# Mutations at the interface of a minibinder and a retrotransposon polyprotein

A tyrosine on one of the target's loops offered a binder two things at once: an aromatic ring to rest against and a hydroxyl group for hydrogen bonding. The target was the retrovirus-related Pol polyprotein from transposon 17.6 of *Trichonephila inaurata madagascariensis*, and its partner was a helical minibinder of 85 residues. All structures and binding effects described here were predicted by computation, and none was measured at the bench.

Target sequence: MKHVDALSRHPVMNITYDEITAKIQNAQNKAEYITTIKQIEDSGKVNDFRILNDILLKLVDGKELLVVPDSMQTEIIKRAHDKGHFAVAKTEQIITLDYYFPKLTCKVQNVLAKLCSLYFGE

Starting binder sequence: SPSESEADDLINLAIAAIIEADKYIRELEESGDEEDEEEIRILRMLAKKLRSYLSRIIDNPEEVSDEIVEAVRIIISAVRQRIQQ

Predicted starting complex, target first:
Amino acid sequence: MKHVDALSRHPVMNITYDEITAKIQNAQNKAEYITTIKQIEDSGKVNDFRILNDILLKLVDGKELLVVPDSMQTEIIKRAHDKGHFAVAKTEQIITLDYYFPKLTCKVQNVLAKLCSLYFGE
Amino acid sequence: SPSESEADDLINLAIAAIIEADKYIRELEESGDEEDEEEIRILRMLAKKLRSYLSRIIDNPEEVSDEIVEAVRIIISAVRQRIQQ
């Protein structure tokens, strides 16, 4: 009997517990600013944040996005870019399917500029 | 990282929120209503966190990230919402 279809038919949560998600959870617990936001949410909902399975999420346009600690943002950008060597706009669109962090556009631009320089021997 | 103008604006907003929180806490304490004890506790926690971040922004502005700015704005918003109901 196969019940995997039940998960695909009920898209209530987009959190897939995989290696990168586990790494994000660990990094969140080491980031003071994230644990502060968690304490504020525990005392009463104030903003568009939610905690699920000890992972801080941000509600953006009805989607629950994983908050990426500053220590992992470059890694997330590089992984999204590596899927097809996409330009800034497409890389950003791929990231915002699952992830949130402040100043996304600027950070993507900076990371891709460095990658382009390395690729062309600059 | 925030510009000098952004940091100055954030500092001013944080100071205002601390003052407002302290005033509201005093008003709640003067009423003596036991139902307000949890609210006072939360406001004190928020003000304490805000003072801690404010000290860091003033003392080490070069170490202030966009993430810290977002956290401070969240704390300010939390204080203002609780005072305004």
């Amino acid at each position: 009997m196969k019940h995997v279809d039940a998960l695909s038919r009920h898209p209530v949560m987009n959190i897939t517990y995989d290696e990168i998600t586990a790494k994000i959870q660990n990094a969140q617990n080491k980031a003071e600013y994230i644990t502060t936001i968690k304490q504020i949410e525990d005392s009463g909902k104030v903003n568009d944040f939610r905690i699920l399975n000890d992972i801080l999420l941000k509600l953006v346009d009805g989607k629950e996005l994983l908050v990426v600690p500053d220590s992992m943002q470059t890694e997330i950008i590089k992984r999204a870019h590596d899927k097809g060597h996409f330009a800034v706009a497409k890389t950003e669109q791929i990231i915002t399917l699952d992830y949130y962090f402040p100043k996304l556009t600027c950070k993507v631009q900076n990371v891709l500029a460095k990658l382009c320089s390395l690729y062309f021997g600059e | 990282s925030p510009s000098e103008s952004e940091a100055d604006d954030l500092i001013n907003l944080a100071i205002a929120a601390i003052i407002e929180a302290d005033k509201y806490i005093r008003e709640l304490e003067e009423s003596g209503d036991e139902e307000d004890e949890e609210e006072i506790r939360i406001l004190r926690m928020l003000a304490k966190k805000l003072r801690s971040y404010l000290s860091r922004i003033i003392d080490n502005p070069e170490e202030v990230s966009d993430e810290i700015v977002e956290a401070v704005r969240i704390i300010i918003s939390a204080v203002r919402q609780r005072i305004q109901q």

On the binder's second helix, I42 and L46 lay against target S43 and I40, K49 and Y53 hydrogen-bonded to target Q39 and T36, and R56 paired with target E32. On its third helix, D66, E67 and E70 formed salt bridges with target K103, K107 and K58, respectively, and E70 also engaged the loop tyrosine, Y100. Binder I74 and I75 met a hydrophobic patch around target I40.

Each mutant was made from the best design so far, the incumbent, and compared with it. Mutations were carried forward only when they produced a new incumbent.

## D66W and E70M

Together, D66W and E70M on the third helix left predicted affinity about the same. The tryptophan stayed against target P102 and K103 but lost the salt bridge to K103. The methionine gave up the salt bridge to target K58 and the hydrogen bond to Y100, resting instead among Y33, Y100 and P102. New nonpolar contact may have offset the lost polar interactions.

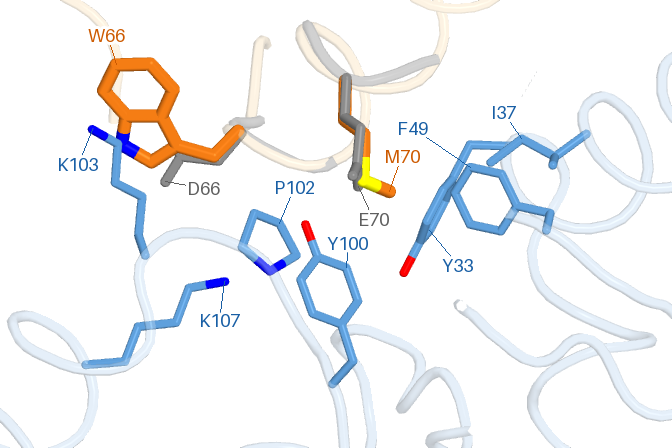
D66W and E70M are shown near target Y33, Y100, P102 and K103, with old side chains in gray, new ones in orange and target residues in blue. Throughout, dashed lines are the polar contacts of just the one model drawn; the text counts only contacts that most of the models share.

## L46K and A78V

The mutant carrying L46K on the second helix and A78V on the third scored level with the incumbent. The lysine kept contact with target I40, hydrogen-bonded to its backbone and paired with target D42, while the valine settled against target I40 and V46, which alanine had only grazed. Binder R82 also gained a salt bridge to target D42, and binder Y53 leaned on T36, though binder I42 left target S43. These additions brought no clear predicted benefit.

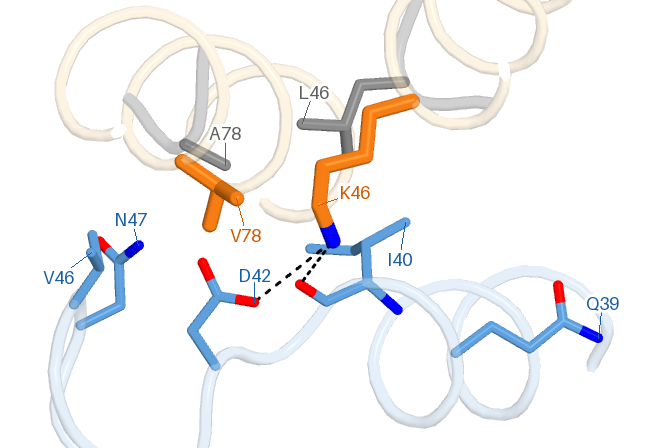
L46K and A78V are shown with target I40, D42 and V46.

## E70K

Predicted affinity decreased sharply with E70K. The glutamate had paired with target K58 and hydrogen-bonded to Y100, whereas the mutant could not be placed reliably on the target. Reversing the charge probably turned attraction to K58 into repulsion.

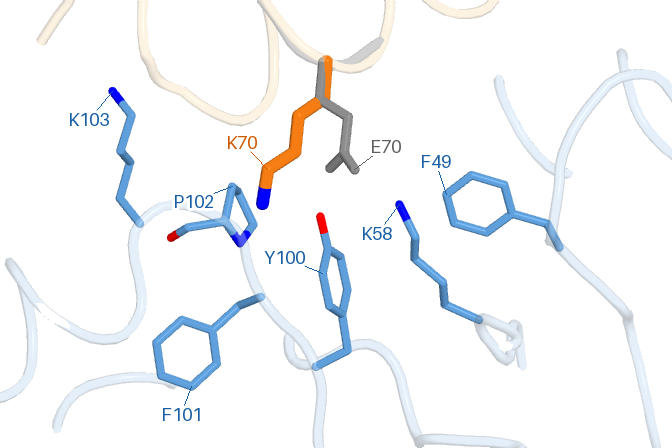
E70K is laid onto the earlier design's pose, beside target K58, Y100 and P102.

## Q81E

Q81E, late in the third helix, made no appreciable difference to predicted binding. The glutamine had only brushed target V46, and the glutamate only brushed target K45. The new negative charge formed no salt bridge with that lysine, consistent with a position at the rim of the interface.

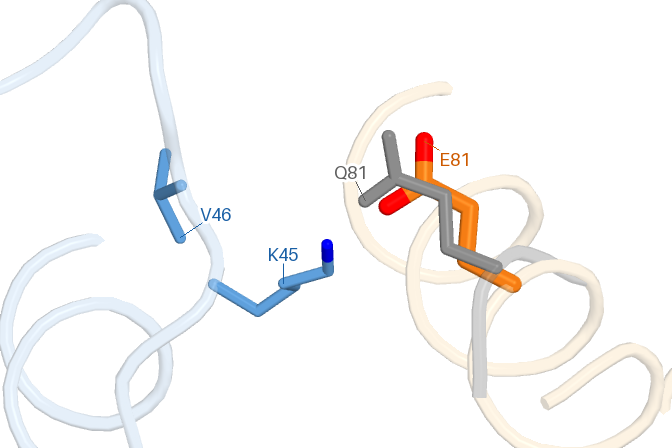
Q81E is shown with target K45 and V46.

## A78L and Q81L

Predicted binding was weaker when A78L and Q81L were combined. Despite its size, binder L78 made only marginal contact with target I40, and L81 found no stable partner. Binder I42 also lost its contact with target S43. The leucines seem to have added hydrophobic surface without burying it, although neither was tested alone.

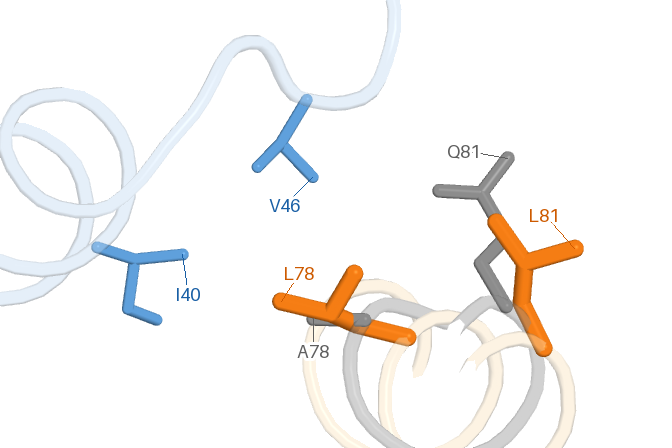
A78L and Q81L appear beside target I40 and V46.

## K49P and E67R

The K49P and E67R mutant scored far below the incumbent, and no dependable binding arrangement emerged. Binder K49 had touched target T36 and hydrogen-bonded to Q39, while E67 had hydrogen-bonded to target Q73 and paired with K107. Either mutation could have been responsible, since proline tends to disrupt a helix and arginine would bring positive charge near K107.

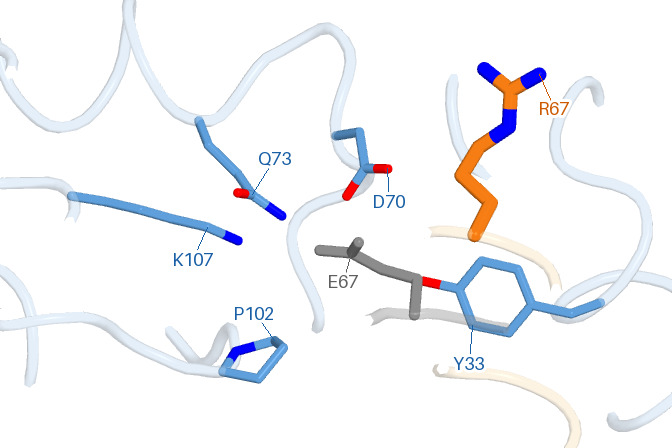
E67R is shown among target Y33, D70, Q73, P102 and K107.

## E67Q and Q81L

E67Q with Q81L was predicted to diminish binding greatly, and it left the binder's position uncertain. Glutamine is close to glutamate in shape but cannot form the salt bridge to target K107. Because binder Q81 had scarcely touched the target, losing that bridge with nothing in exchange is a plausible cause, though a cost from Q81L cannot be excluded.

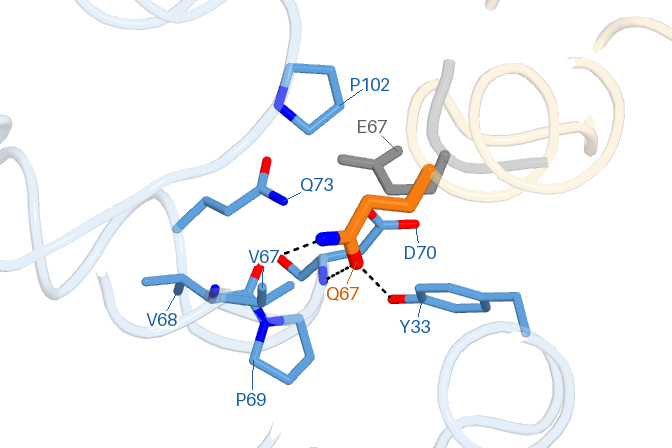
E67Q is shown near target Y33, D70, Q73 and P102.

## S65T

Predicted affinity was essentially unchanged by S65T, in the binder loop leading into the third helix. Neither serine nor threonine made lasting contact with the target in this design, so the added methyl group apparently had nothing to engage.

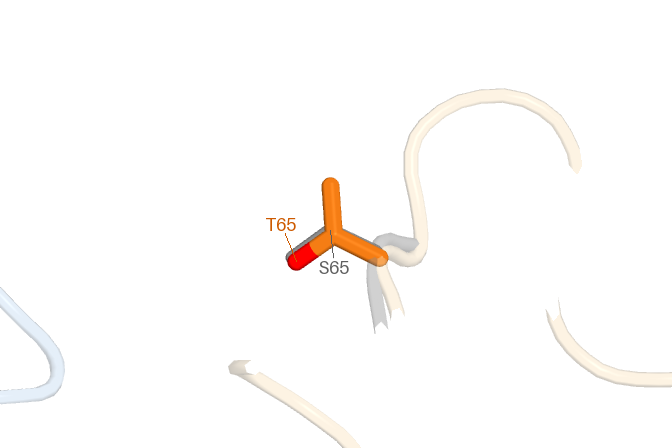
S65T is shown with no target residue close enough to be drawn.

## K49V and D66R

Combining K49V with D66R gave a much lower predicted affinity, and the complex could not be modelled with confidence. Valine cannot reproduce the lysine's hydrogen bond to target Q39, and arginine would confront target K103 with a like charge where aspartate had formed a salt bridge. Both losses may have contributed.

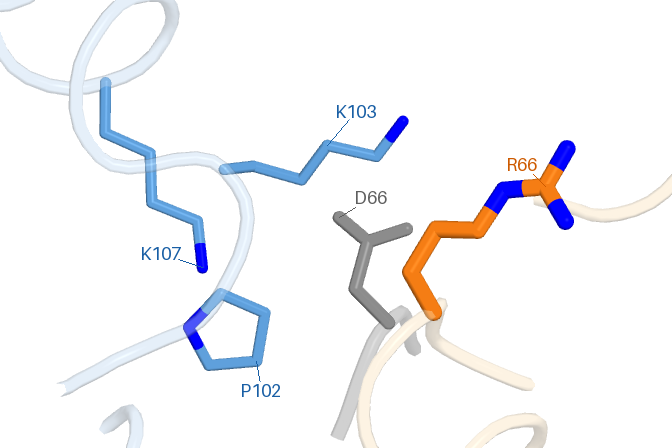
D66R appears with target P102, K103 and K107.

## I74V

Predicted affinity increased with I74V, and this mutant became the incumbent. From the third helix, the isoleucine had pressed against target I37, I40 and F49. Valine, shorter by one carbon, retained I40 and F49 but no longer reached I37. The contacts alone do not explain the gain, although the smaller side chain may have let the helix sit more comfortably on the hydrophobic patch.

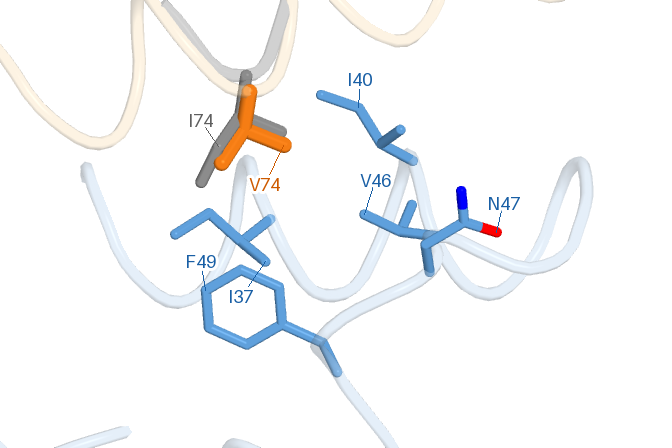
I74V is shown facing target I37, I40 and F49.

## M45I and E70S

Adding M45I and E70S made predicted binding far weaker than that of the I74V incumbent, with no trustworthy placement on the target. Binder M45, on the second helix, had only skimmed target S43, whereas E70 had engaged target K58 and Y100. The short, uncharged serine was therefore the likelier cause, but its effect was not isolated.

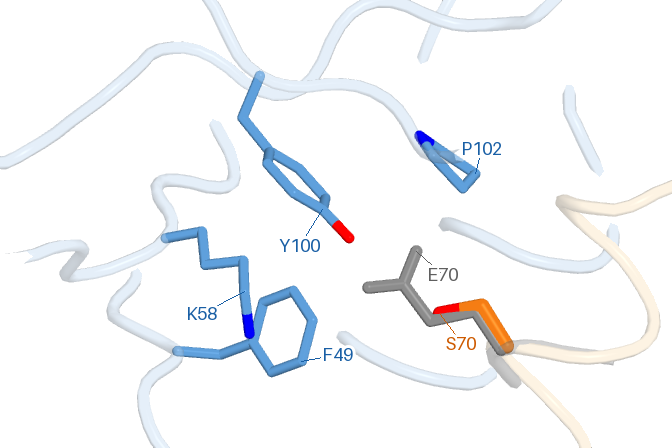
E70S is shown with target F49, K58, Y100 and P102.

## I42L and E70I

A large decrease in predicted affinity followed I42L and E70I. The leucine preserved the contact with target S43. The isoleucine lay against target Y100 and P102 but lacked the salt bridge to K58 and the hydrogen bond to Y100. Its nonpolar contacts, along with firmer contact between binder A78 and target V46, apparently fell short of replacing them.

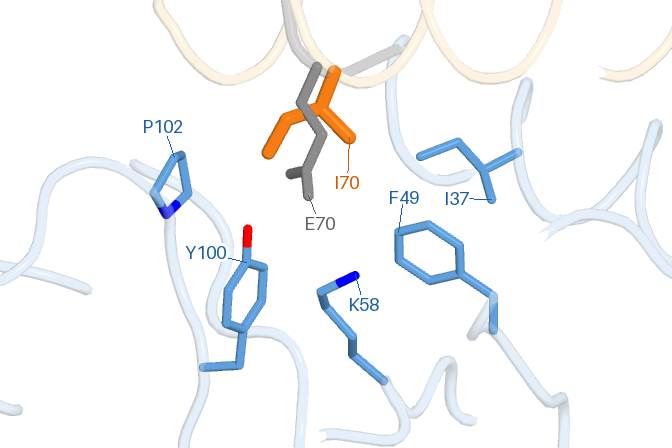
E70I is shown among target I37, F49, K58, Y100 and P102.

## K49N and A71V

K49N with A71V scored about the same as the incumbent. The shorter asparagine lost the hydrogen bond to target Q39 and hardly reached T36. On the third helix, the valine added target T36 to the alanine's contacts with Y33 and I37, while binder M45 and Y53 settled against target Q39 and T36. Gains and losses may have cancelled, or each mutation may have mattered little.

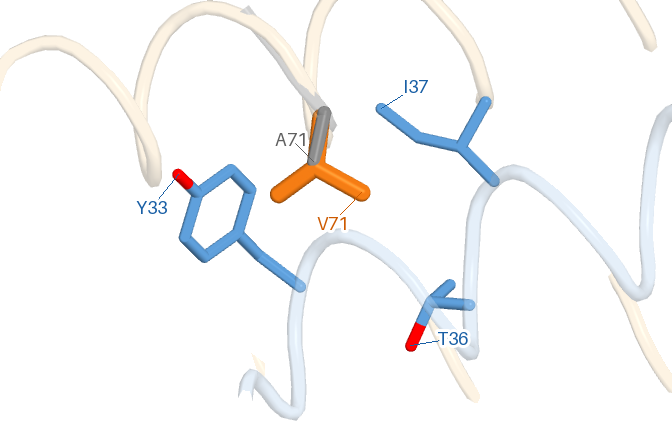
A71V appears beside target Y33, T36 and I37.

## E6L and E67K

Predicted affinity was far lower with E6L and E67K, and the mode of binding was unresolved. In the incumbent, E6 on the first helix had formed a salt bridge with target K103, as E67 had with target K107. Removing both acids and introducing a lysine probably spoiled the charge match with this part of the target.

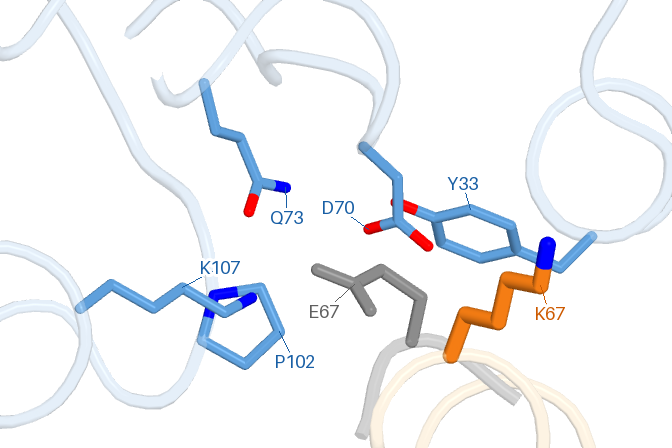
E67K is shown near target D70, Q73 and K107.

## Y53W and A71V

Y53W and A71V together were predicted to boost binding, and both joined I74V in the new incumbent. On the second helix, the tryptophan kept a hydrogen bond to target T36 and spread its larger ring system over E32, Y33 and T36. The valine touched target Y33 and T36, where alanine had touched Y33 and I37. Binder K49 also came to rest against target Q39, and binder S77 gained a hydrogen bond to N47. Since A71V had brought no net gain alongside K49N, the tryptophan may have mattered more, but neither mutation was tested alone.

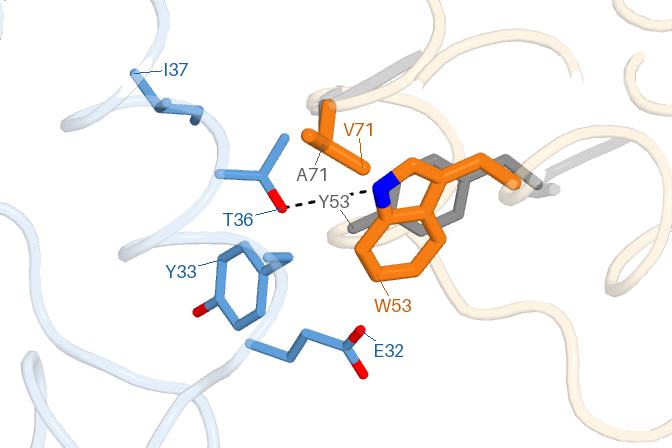
Y53W and A71V are shown with target E32, Y33, T36 and I37.

## E67D and E70F

With E67D and E70F, predicted binding became much weaker. The aspartate hydrogen-bonded to target Y33 but no longer reached Q73 or K107, and it remained close to the like charge of target D70. The phenylalanine nestled among target Y33, I37, F49, Y100 and P102, at the expense of the polar bonds to K58 and Y100. Binder W53 lost its hydrogen bond to target T36, and binder D66 left P102 while gaining a salt bridge to K107. Broad hydrophobic contact apparently could not repay these losses.

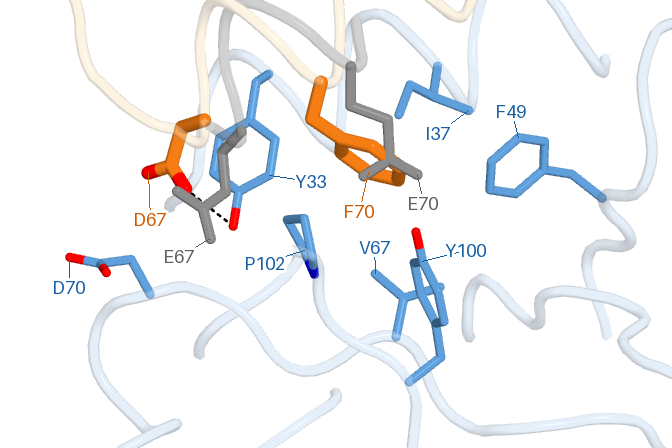
E67D and E70F appear among target Y33, F49, D70, Y100 and P102.

## S65T and E67W

The mutant carrying S65T and E67W scored above the incumbent and replaced it. The tryptophan gave up the glutamate's bonds to target Q73 and K107, but it also removed a negative charge from beside target D70. It kept contact with target Y33, D70 and P102, extended to I34, V67, P69 and Y100, and hydrogen-bonded to the backbone of V68. Binder D66 took up a salt bridge with target K107, and binder T65 now lay against target D70 and hydrogen-bonded to it.

Filling this largely nonpolar site may explain why tryptophan fared differently from the other replacements for E67. S65T had been neutral alone in the starting design, but its new contacts mean it may have contributed here.

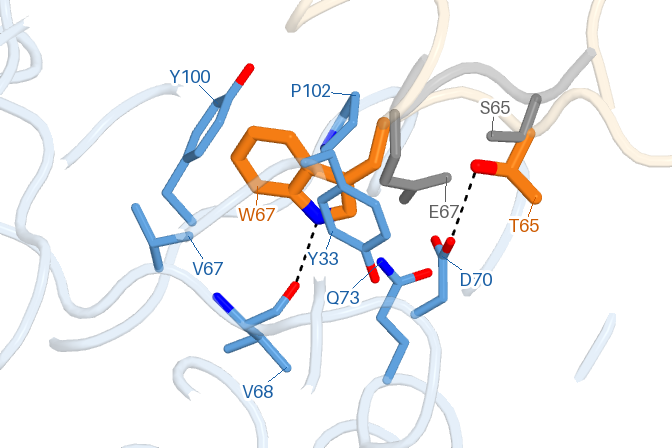
S65T and E67W are shown with target Y33, V67, V68, D70, Y100 and P102.

## Y53W, S65T, E67W, A71V and I74V combined

The best design overall carried Y53W, S65T, E67W, A71V and I74V. Its predicted affinity was far higher than that of the starting binder, and its interface was modelled with confidence.

Final binder sequence: SPSESEADDLINLAIAAIIEADKYIRELEESGDEEDEEEIRILRMLAKKLRSWLSRIIDNPEEVTDWIVEVVRVIISAVRQRIQQ

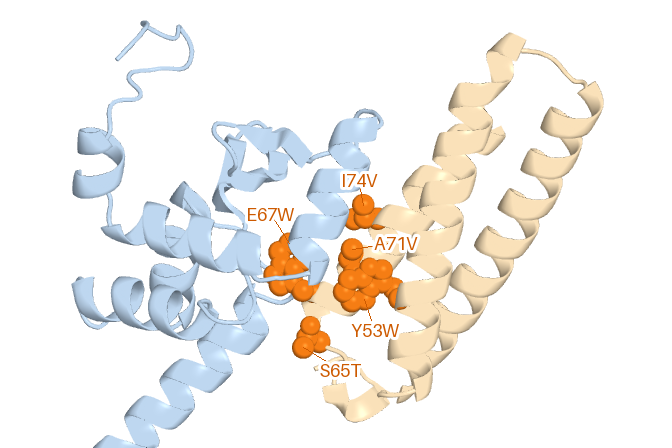
The whole final complex is shown with the target in pale blue, the binder in pale orange and the side chains that differ from the start as orange spheres.

## What the target wants from a binder

The predictions favored large aromatic side chains around target Y33, with tryptophans at binder positions 53 and 67 each combining broad contact with a hydrogen bond. These arrived with valine at 71 and threonine at 65, respectively. Against target I40 and F49, aliphatic residues at binder positions 46, 74 and 75 carried the interface, with valine preferred to isoleucine at 74.

The favored design also matched the target's polar groups. Binder E6, D66 and E70 met target K103, K107 and K58, binder R56 paired with target E32, and binder K49 hydrogen-bonded to Q39. Glutamate was the safest choice at binder position 70, where it also engaged target Y100. Of its replacements, only methionine, accompanied by D66W, was tolerated.

The predictions argued against positive charge at binder positions 66, 67 and 70, against glutamine or aspartate at 67, and against proline in the second helix, although all of these except E70K were tested in pairs. Mutations at the rim positions 78 and 81 brought no predicted gain, and leucines at both weakened predicted binding.